# Fitting a minibinder to a prophage protein

The binder covers a mostly helical surface of its target, a prophage protein, where leucine, isoleucine and tyrosine side chains lie alongside positively charged lysines and arginines.

Target sequence: MTTIGKVKIVEIEDGPFMTDGEIAKYLYKTEVLDEKGNIDKKSNAYLRAQGNIKKFADNTPDGFVIDVDGRLTHLIAFLAWSIWSKKYRGMSRAPKFIDYFTENKNTLTSIL

Starting binder, 91 residues: SSKFTEKEKMEKLQLVYGIVEDVKKEYEKEPEDNKDEIKHAEEILKIISSAQTGEDAKKGAKKYAKKAAKGPPLDDFSAIMLRVILNIAEN

Predicted structure:
Amino acid sequence: MTTIGKVKIVEIEDGPFMTDGEIAKYLYKTEVLDEKGNIDKKSNAYLRAQGNIKKFADNTPDGFVIDVDGRLTHLIAFLAWSIWSKKYRGMSRAPKFIDYFTENKNTLTSIL
Amino acid sequence: SSKFTEKEKMEKLQLVYGIVEDVKKEYEKEPEDNKDEIKHAEEILKIISSAQTGEDAKKGAKKYAKKAAKGPPLDDFSAIMLRVILNIAEN
């Protein structure tokens, strides 16, 4: 692990990294689709998914969310964060997210 | 062809069960505020505990996703867990 200034650099070997739309379709399925099966970016479900991805992006170490012609988000890390934030809500002894992700990434990858 | 044996599928579903159970326990600290989340978590636990095969879990998850589309919206955690169950069952 390499630290530059106050930011830890996390080595992330695998993805998949996904667009907001791909994550929304993957996690919210039919709620984000129009009648033709295309993503409806104006739907409440899509806007909620995008807001959660933005929350993750604002609260995660560098490397889990990158900007390559738009936002790309690490699916396994986003899943881990979604669980971690709910499981440890309000706990003063919550593990750091990066430690939780490191300990659980293989399990979460295996269930996807 | 299936990526996982039925034994592997059921083992993965038990991991999901534990995750949902832990998160439900956190919701229950404020039951009035989290009433919908608790209901969704209980139904997901029931889908897993009632399943003898991956196909059982797939059918249960699809049925509940359709039912939930007409009721209180699935919170993000519950929606993710239903998708994980479907992914396990379909591989």
């Amino acid at each position: 692990m390499t630290t530059i200034g106050k930011v830890k650099i996390v080595e992330i070997e695998d993805g998949p990294f996904m667009t907001d739309g791909e994550i929304a379709k993957y996690l919210y399925k039919t709620e984000v689709l129009d009648e033709k099966g295309n993503i409806d970016k104006k739907s409440n479900a899509y806007l909620r998914a995008q807001g959660n991805i933005k929350k993750f992006a604002d609260n995660t170490p560098d490397g889990f969310v990158i900007d390559v012609d738009g936002r790309l988000t690490h699916l396994i890390a986003f899943l881990a964060w979604s669980i971690w934030s709910k499981k440890y809500r309000g706990m003063s002894r919550a593990p750091k997210f990066i430690d939780y992700f490191t300990e659980n990434k293989n399990t979460l990858t295996s269930i996807l | 062809s299936s990526k996982f044996t039925e034994k592997e599928k059921m083992e993965k579903l038990q991991l999901v069960y534990g995750i949902v159970e832990d998160v439900k326990k956190e919701y229950e600290k404020e039951p009035e505020d989290n009433k919908d989340e608790i209901k969704h978590a209980e139904e997901i636990l029931k889908i897993i505990s009632s399943a003898q095969t991956g196909e059982d879990a797939k059918k249960g998850a699809k049925k509940y996703a359709k039912k939930a589309a007409k009721g209180p919206p699935l919170d993000d955690f519950s929606a993710i867990m239903l998708r994980v169950i479907l992914n396990i069952a379909e591989n």

All structures and outcomes here are computed rather than measured, so real binding may differ. Each mutant changes one binder residue in the best design so far and is compared with that design.

## 1. V84L

V84, on binder helix 4, rests against target I111. Would the binder bind better or worse after V84L?

Result: Better, by prediction, and the change is kept. Leucine still touches target I111, while binder N87 gains packing and a hydrogen bond with target Y26. The longer side chain may seat this helix more snugly.

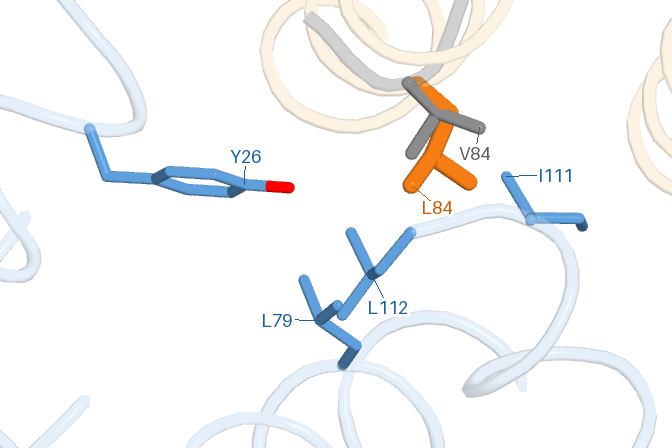
V84L, with the old side chain gray, the new one orange, and target Y26, L79, I111 and L112 blue. Throughout, dashed lines are the polar contacts of just the one model drawn; the description keeps to bonds found in a majority of the models.

## 2. V23W

V23, on helix 1, touches target K87. Is V23W a better binder, a worse one, or equivalent?

Result: A worse binder in the model. Tryptophan touches target K86 and K87, but binder I19 loses target I83, and binder D76 loses hydrogen bonds to target Y28 and N52. The bulky ring probably shifts the binder.

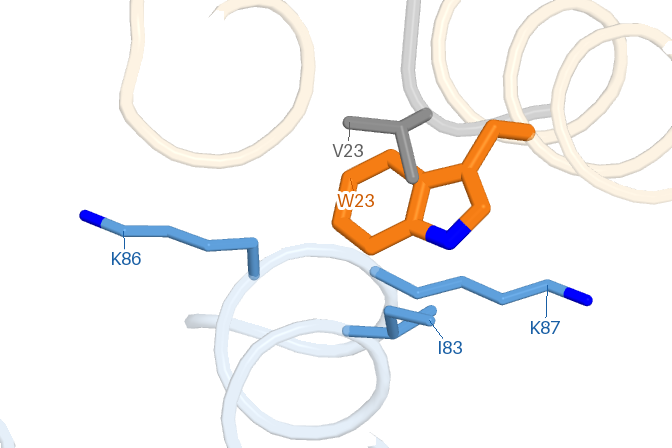
V23W beside target I83, K86 and K87.

## 3. K29R

Binder K29, on helix 1, sits near the like charge of target R93. Should we worry that K29R might wreck binding?

Result: No, predicted binding is about the same. Arginine makes no lasting target contact, which may explain why. Lysine stays.

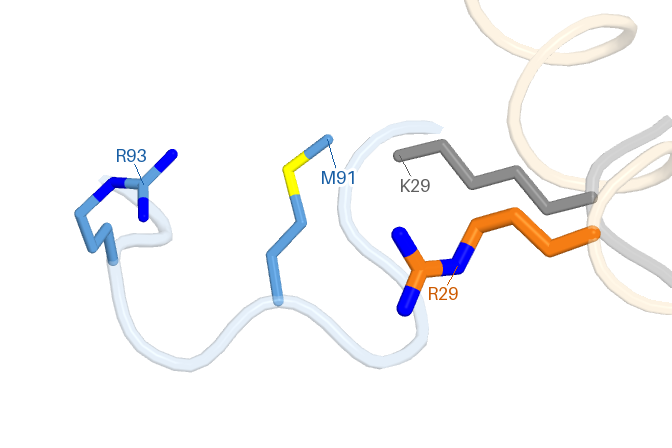
K29R with target M91 and R93.

## 4. E26G

E26, on helix 1, lies against target K87. What does E26G do to affinity?

Result: It leaves predicted affinity about unchanged, and is not kept. Glycine gives up the contact, but binder E30 forms a salt bridge with target R89, so gains and losses may cancel.

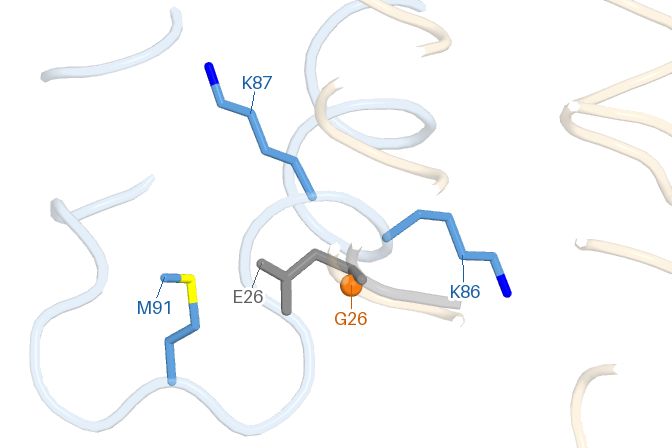
E26G near target K86, K87 and M91.

## 5. N87W

N87, on helix 4, touches and hydrogen-bonds to target Y26. Does N87W leave binding intact?

Result: No, it is predicted to impair binding severely. The binder cannot be placed reliably, so its new contacts are unknown. A large ring plausibly cannot fit where the small amide sits.

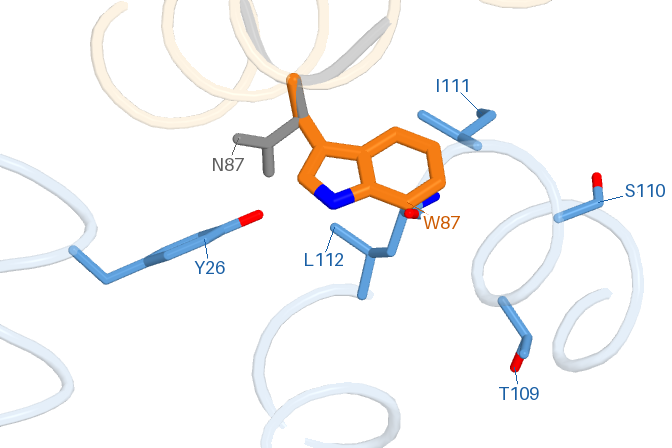
N87W laid onto the earlier design's pose, with target Y26, S110, I111 and L112.

## 6. F77R

F77, on helix 4, leans on target I83 and K86. Is the F77R mutant a weaker or stronger partner?

Result: Far weaker, the model suggests, with no trustworthy arrangement of the complex. A positive charge probably suits neither the oily isoleucine nor the neighbouring lysine.

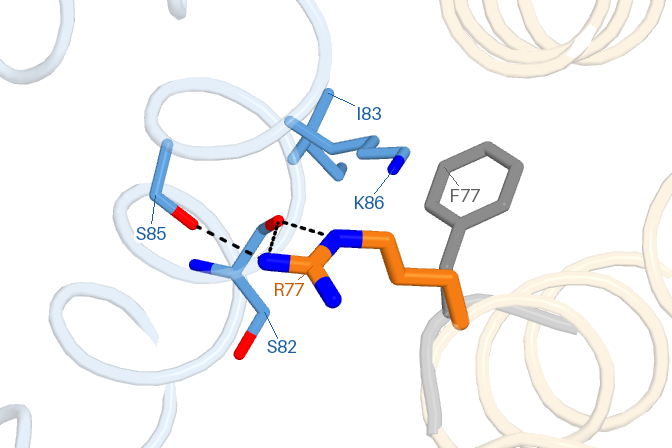
F77R with target S82, I83, S85 and K86.

## 7. E26W

Binder E26 still contacts target K87 from helix 1. Would binding be better or worse after E26W?

Result: Worse, as modelled. Tryptophan hydrogen-bonds to the backbone of target K86 and K87 and touches target K87, Y88 and M91. However, binder V23 loses target K87, suggesting that the ring displaces its neighbours.

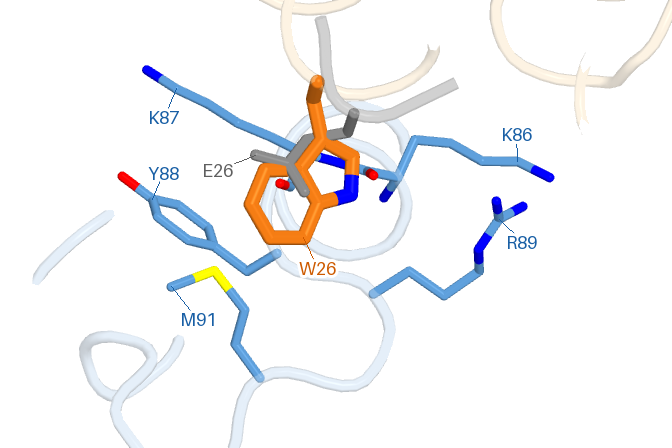
E26W alongside target K86, K87, Y88 and M91.

## 8. I88Y

I88, on helix 4, meets target I111. Does I88Y make a better, worse or equivalent binder?

Result: A far worse binder by prediction, with a placement too uncertain to read contacts from. Tyrosine may be too long, or its tip too polar, for this hydrophobic spot.

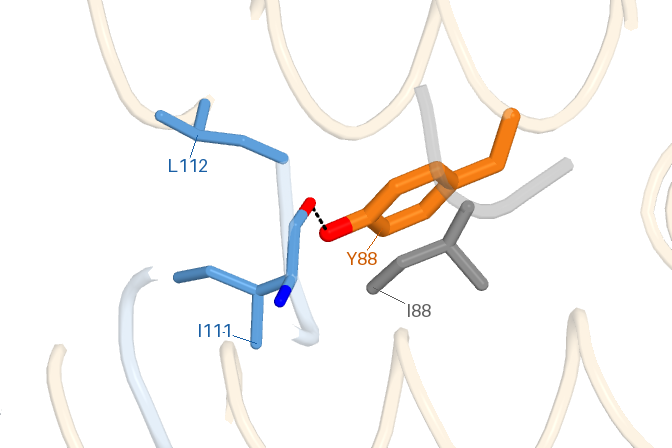
I88Y beside target I111 and L112.

## 9. E26S

On helix 1, binder E26 rests on target K87. Is there reason to fear that E26S spoils binding?

Result: No, it is expected to enhance binding, and the change is kept. Serine retains the contact and hydrogen-bonds to the backbone of target K86 and K87, while binder D76 gains a salt bridge with target R48. Serine seems to supply bonds that glycine lacks, without tryptophan's bulk.

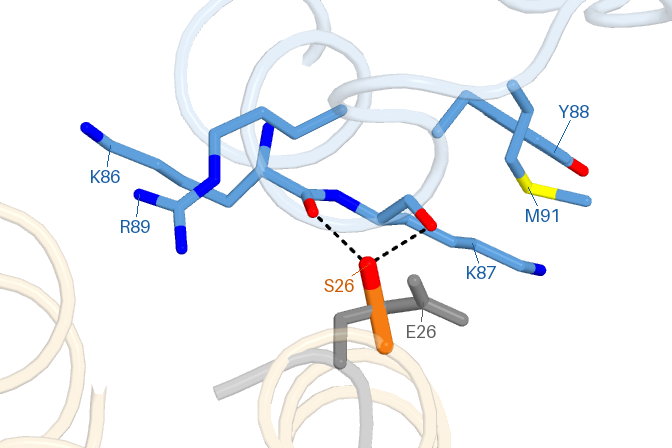
E26S with target K86, K87, Y88 and R89.

## 10. L84W

L84, on helix 4, now touches target L79 and I111. How does L84W affect affinity?

Result: It lowers predicted affinity. Tryptophan adds target I83 and L108 and hydrogen-bonds to target Y26, but binder L15 loses target T107 and I111. Leucine appears to fill a space that valine underfills and tryptophan crowds.

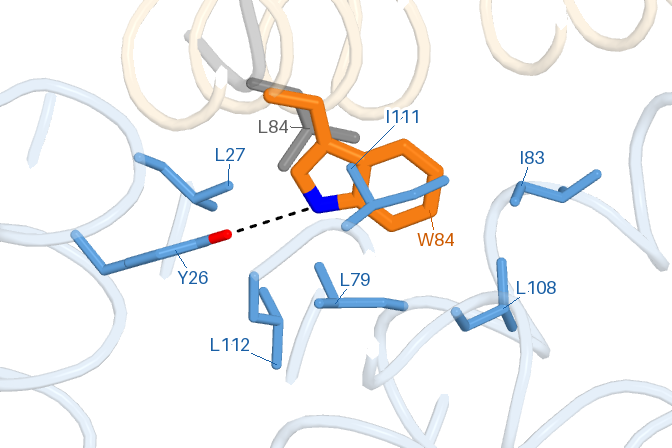
L84W among target Y26, L79, I83, L108 and I111.

## 11. V23L

V23, on helix 1, now contacts target K86 and K87. Is binding intact after V23L?

Result: No, modelled binding suffers. Leucine touches the same residues, but binder D22 loses its packing against target K87, and binder S26 its bond to the target K86 backbone. As with tryptophan, extra size seems to disturb other contacts.

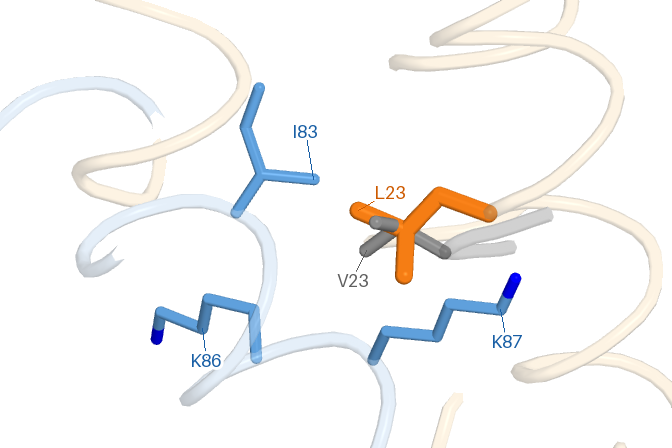
V23L near target I83, K86 and K87.

## 12. A79I

A79, on helix 4, only grazes target L27 and R48. Is the A79I mutant a weaker or stronger partner?

Result: Stronger, by prediction, and the change is carried forward. Isoleucine settles against target Y28 and R48, probably filling room that alanine leaves empty.

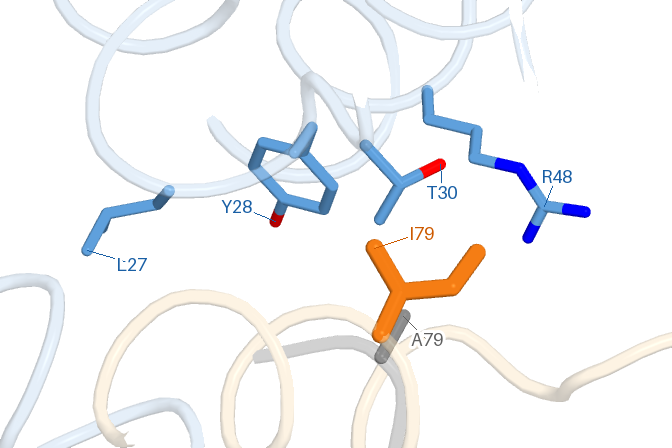
A79I with target L27, Y28, T30 and R48.

## 13. R83H

Binder R83, on helix 4, touches target Y26 and L27 and hydrogen-bonds to the target K29 backbone. Would R83H bind better or worse?

Result: Worse, according to the model. Histidine lies along target L27 through T30 and bonds to the backbone of target Y28 instead. Its rigid ring may match this stretch poorly, though the contacts alone do not explain the loss.

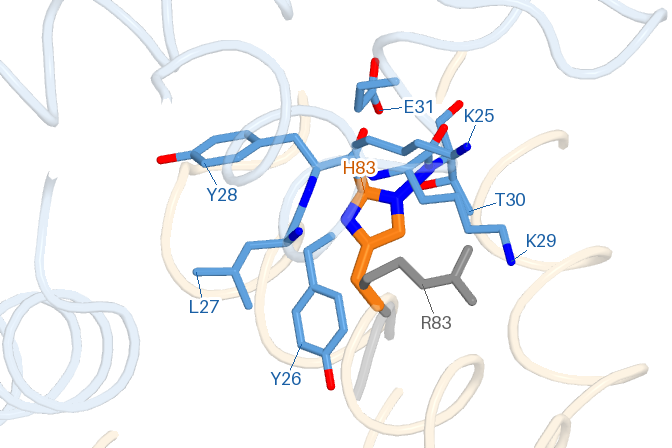
R83H along target K25 through E31.

## 14. I79V

I79, on helix 4, sits against target Y28 and R48. Is I79V better, worse or equivalent?

Result: Equivalent in predicted binding, so isoleucine stays. Valine reaches both residues, suggesting that a smaller branched side chain is enough.

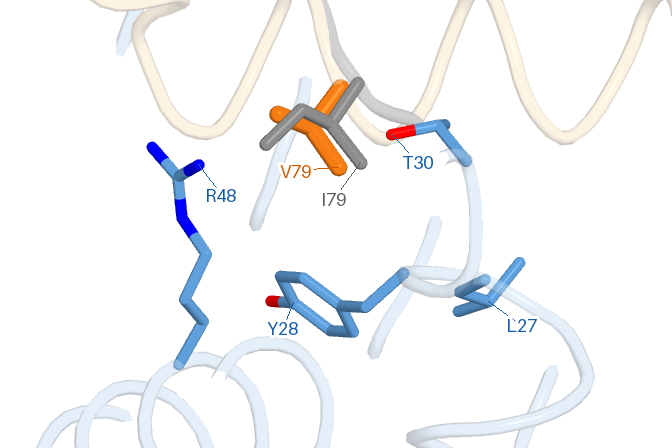
I79V beside target L27, Y28, T30 and R48.

## 15. G18K

G18, on helix 1, has no stable contact with the target. Should we worry about G18K?

Result: No, it is predicted to leave binding alone. Lysine finds no steady partner either, so the position probably lies outside the interface. Glycine stays.

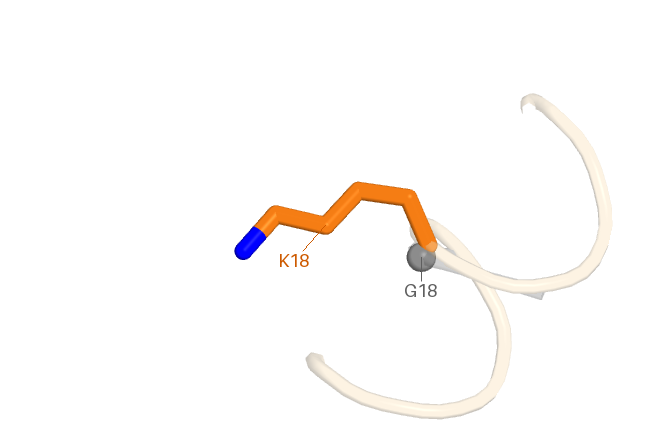
G18K, with no target residue close enough to draw.

## 16. R83N

From helix 4, binder R83 still contacts target Y26, L27 and the K29 backbone. What does R83N do to affinity?

Result: It raises computed affinity, and the change is kept. Asparagine hydrogen-bonds to the backbone of target L27, K29 and T30, and to the T30 side chain. Binder N87 also gains a bond to target K29. The compact, neutral amide likely fits these polar groups better than arginine or histidine.

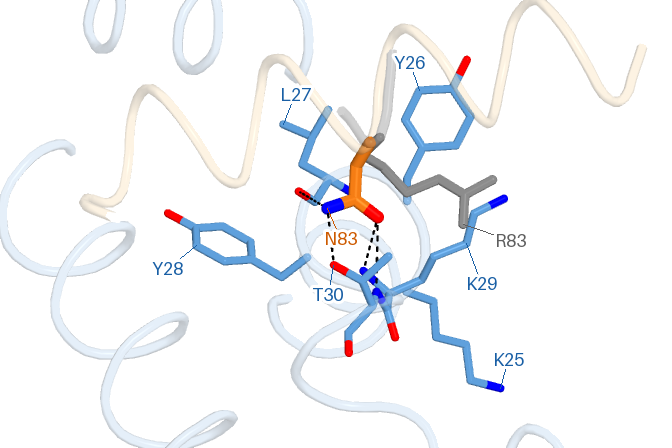
R83N along target K25 through T30.

## 17. F77H

F77, on helix 4, remains against target I83 and K86. Does F77H leave binding intact?

Result: Yes, predicted binding is essentially untouched, and phenylalanine stays. Histidine only brushes target S82, I83 and K86. Tight packing thus seems dispensable here, and arginine's penalty more likely comes from its charge or length.

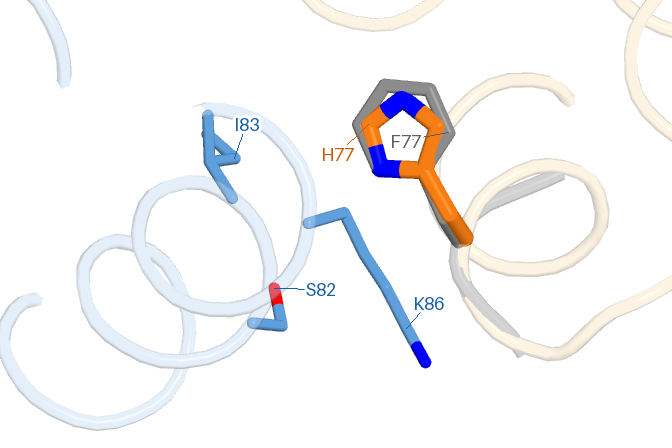
F77H with target S82, I83 and K86.

## What the target wants

The best design overall carries E26S+A79I+R83N+V84L and is predicted to bind far better than the start, with a confidently modelled interface.

Final sequence: SSKFTEKEKMEKLQLVYGIVEDVKKSYEKEPEDNKDEIKHAEEILKIISSAQTGEDAKKGAKKYAKKAAKGPPLDDFSIIMLNLILNIAEN

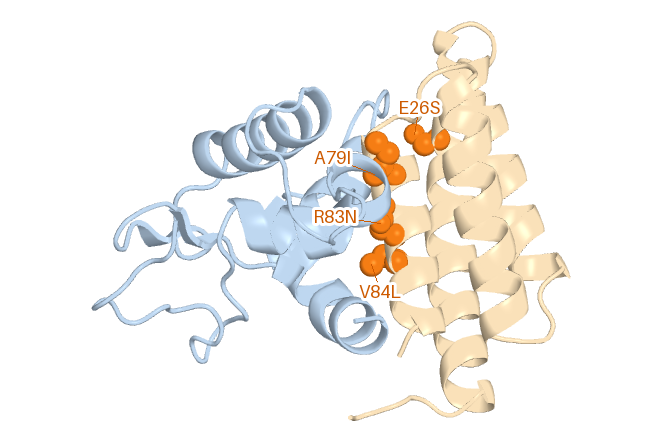
The final complex, with the target pale blue, the binder pale orange, and side chains that differ from the start as orange spheres.

The predictions favor a hydrophobic centre built from binder helices 1 and 4. Binder L15, V16, L84 and I88 gather around target I111, while binder I19, F77 and M81 cover target I83. Among the side chains tried, binder position 84 prefers leucine, 79 takes isoleucine or valine, and 77 accepts phenylalanine or histidine.

Around that centre, they favor small polar side chains that bond to the target's backbone: serine at binder position 26 and asparagine at 83 and 87. Binder D22, D76 and E90 add salt bridges to target K87, R48 and K29, respectively, although no mutant tests them directly.

They disfavor arginine at binder position 77, histidine at 83, tyrosine at 88, enlarging the valine at 23, and tryptophan at 26, 84 or 87, even where the larger side chain touches more of the target.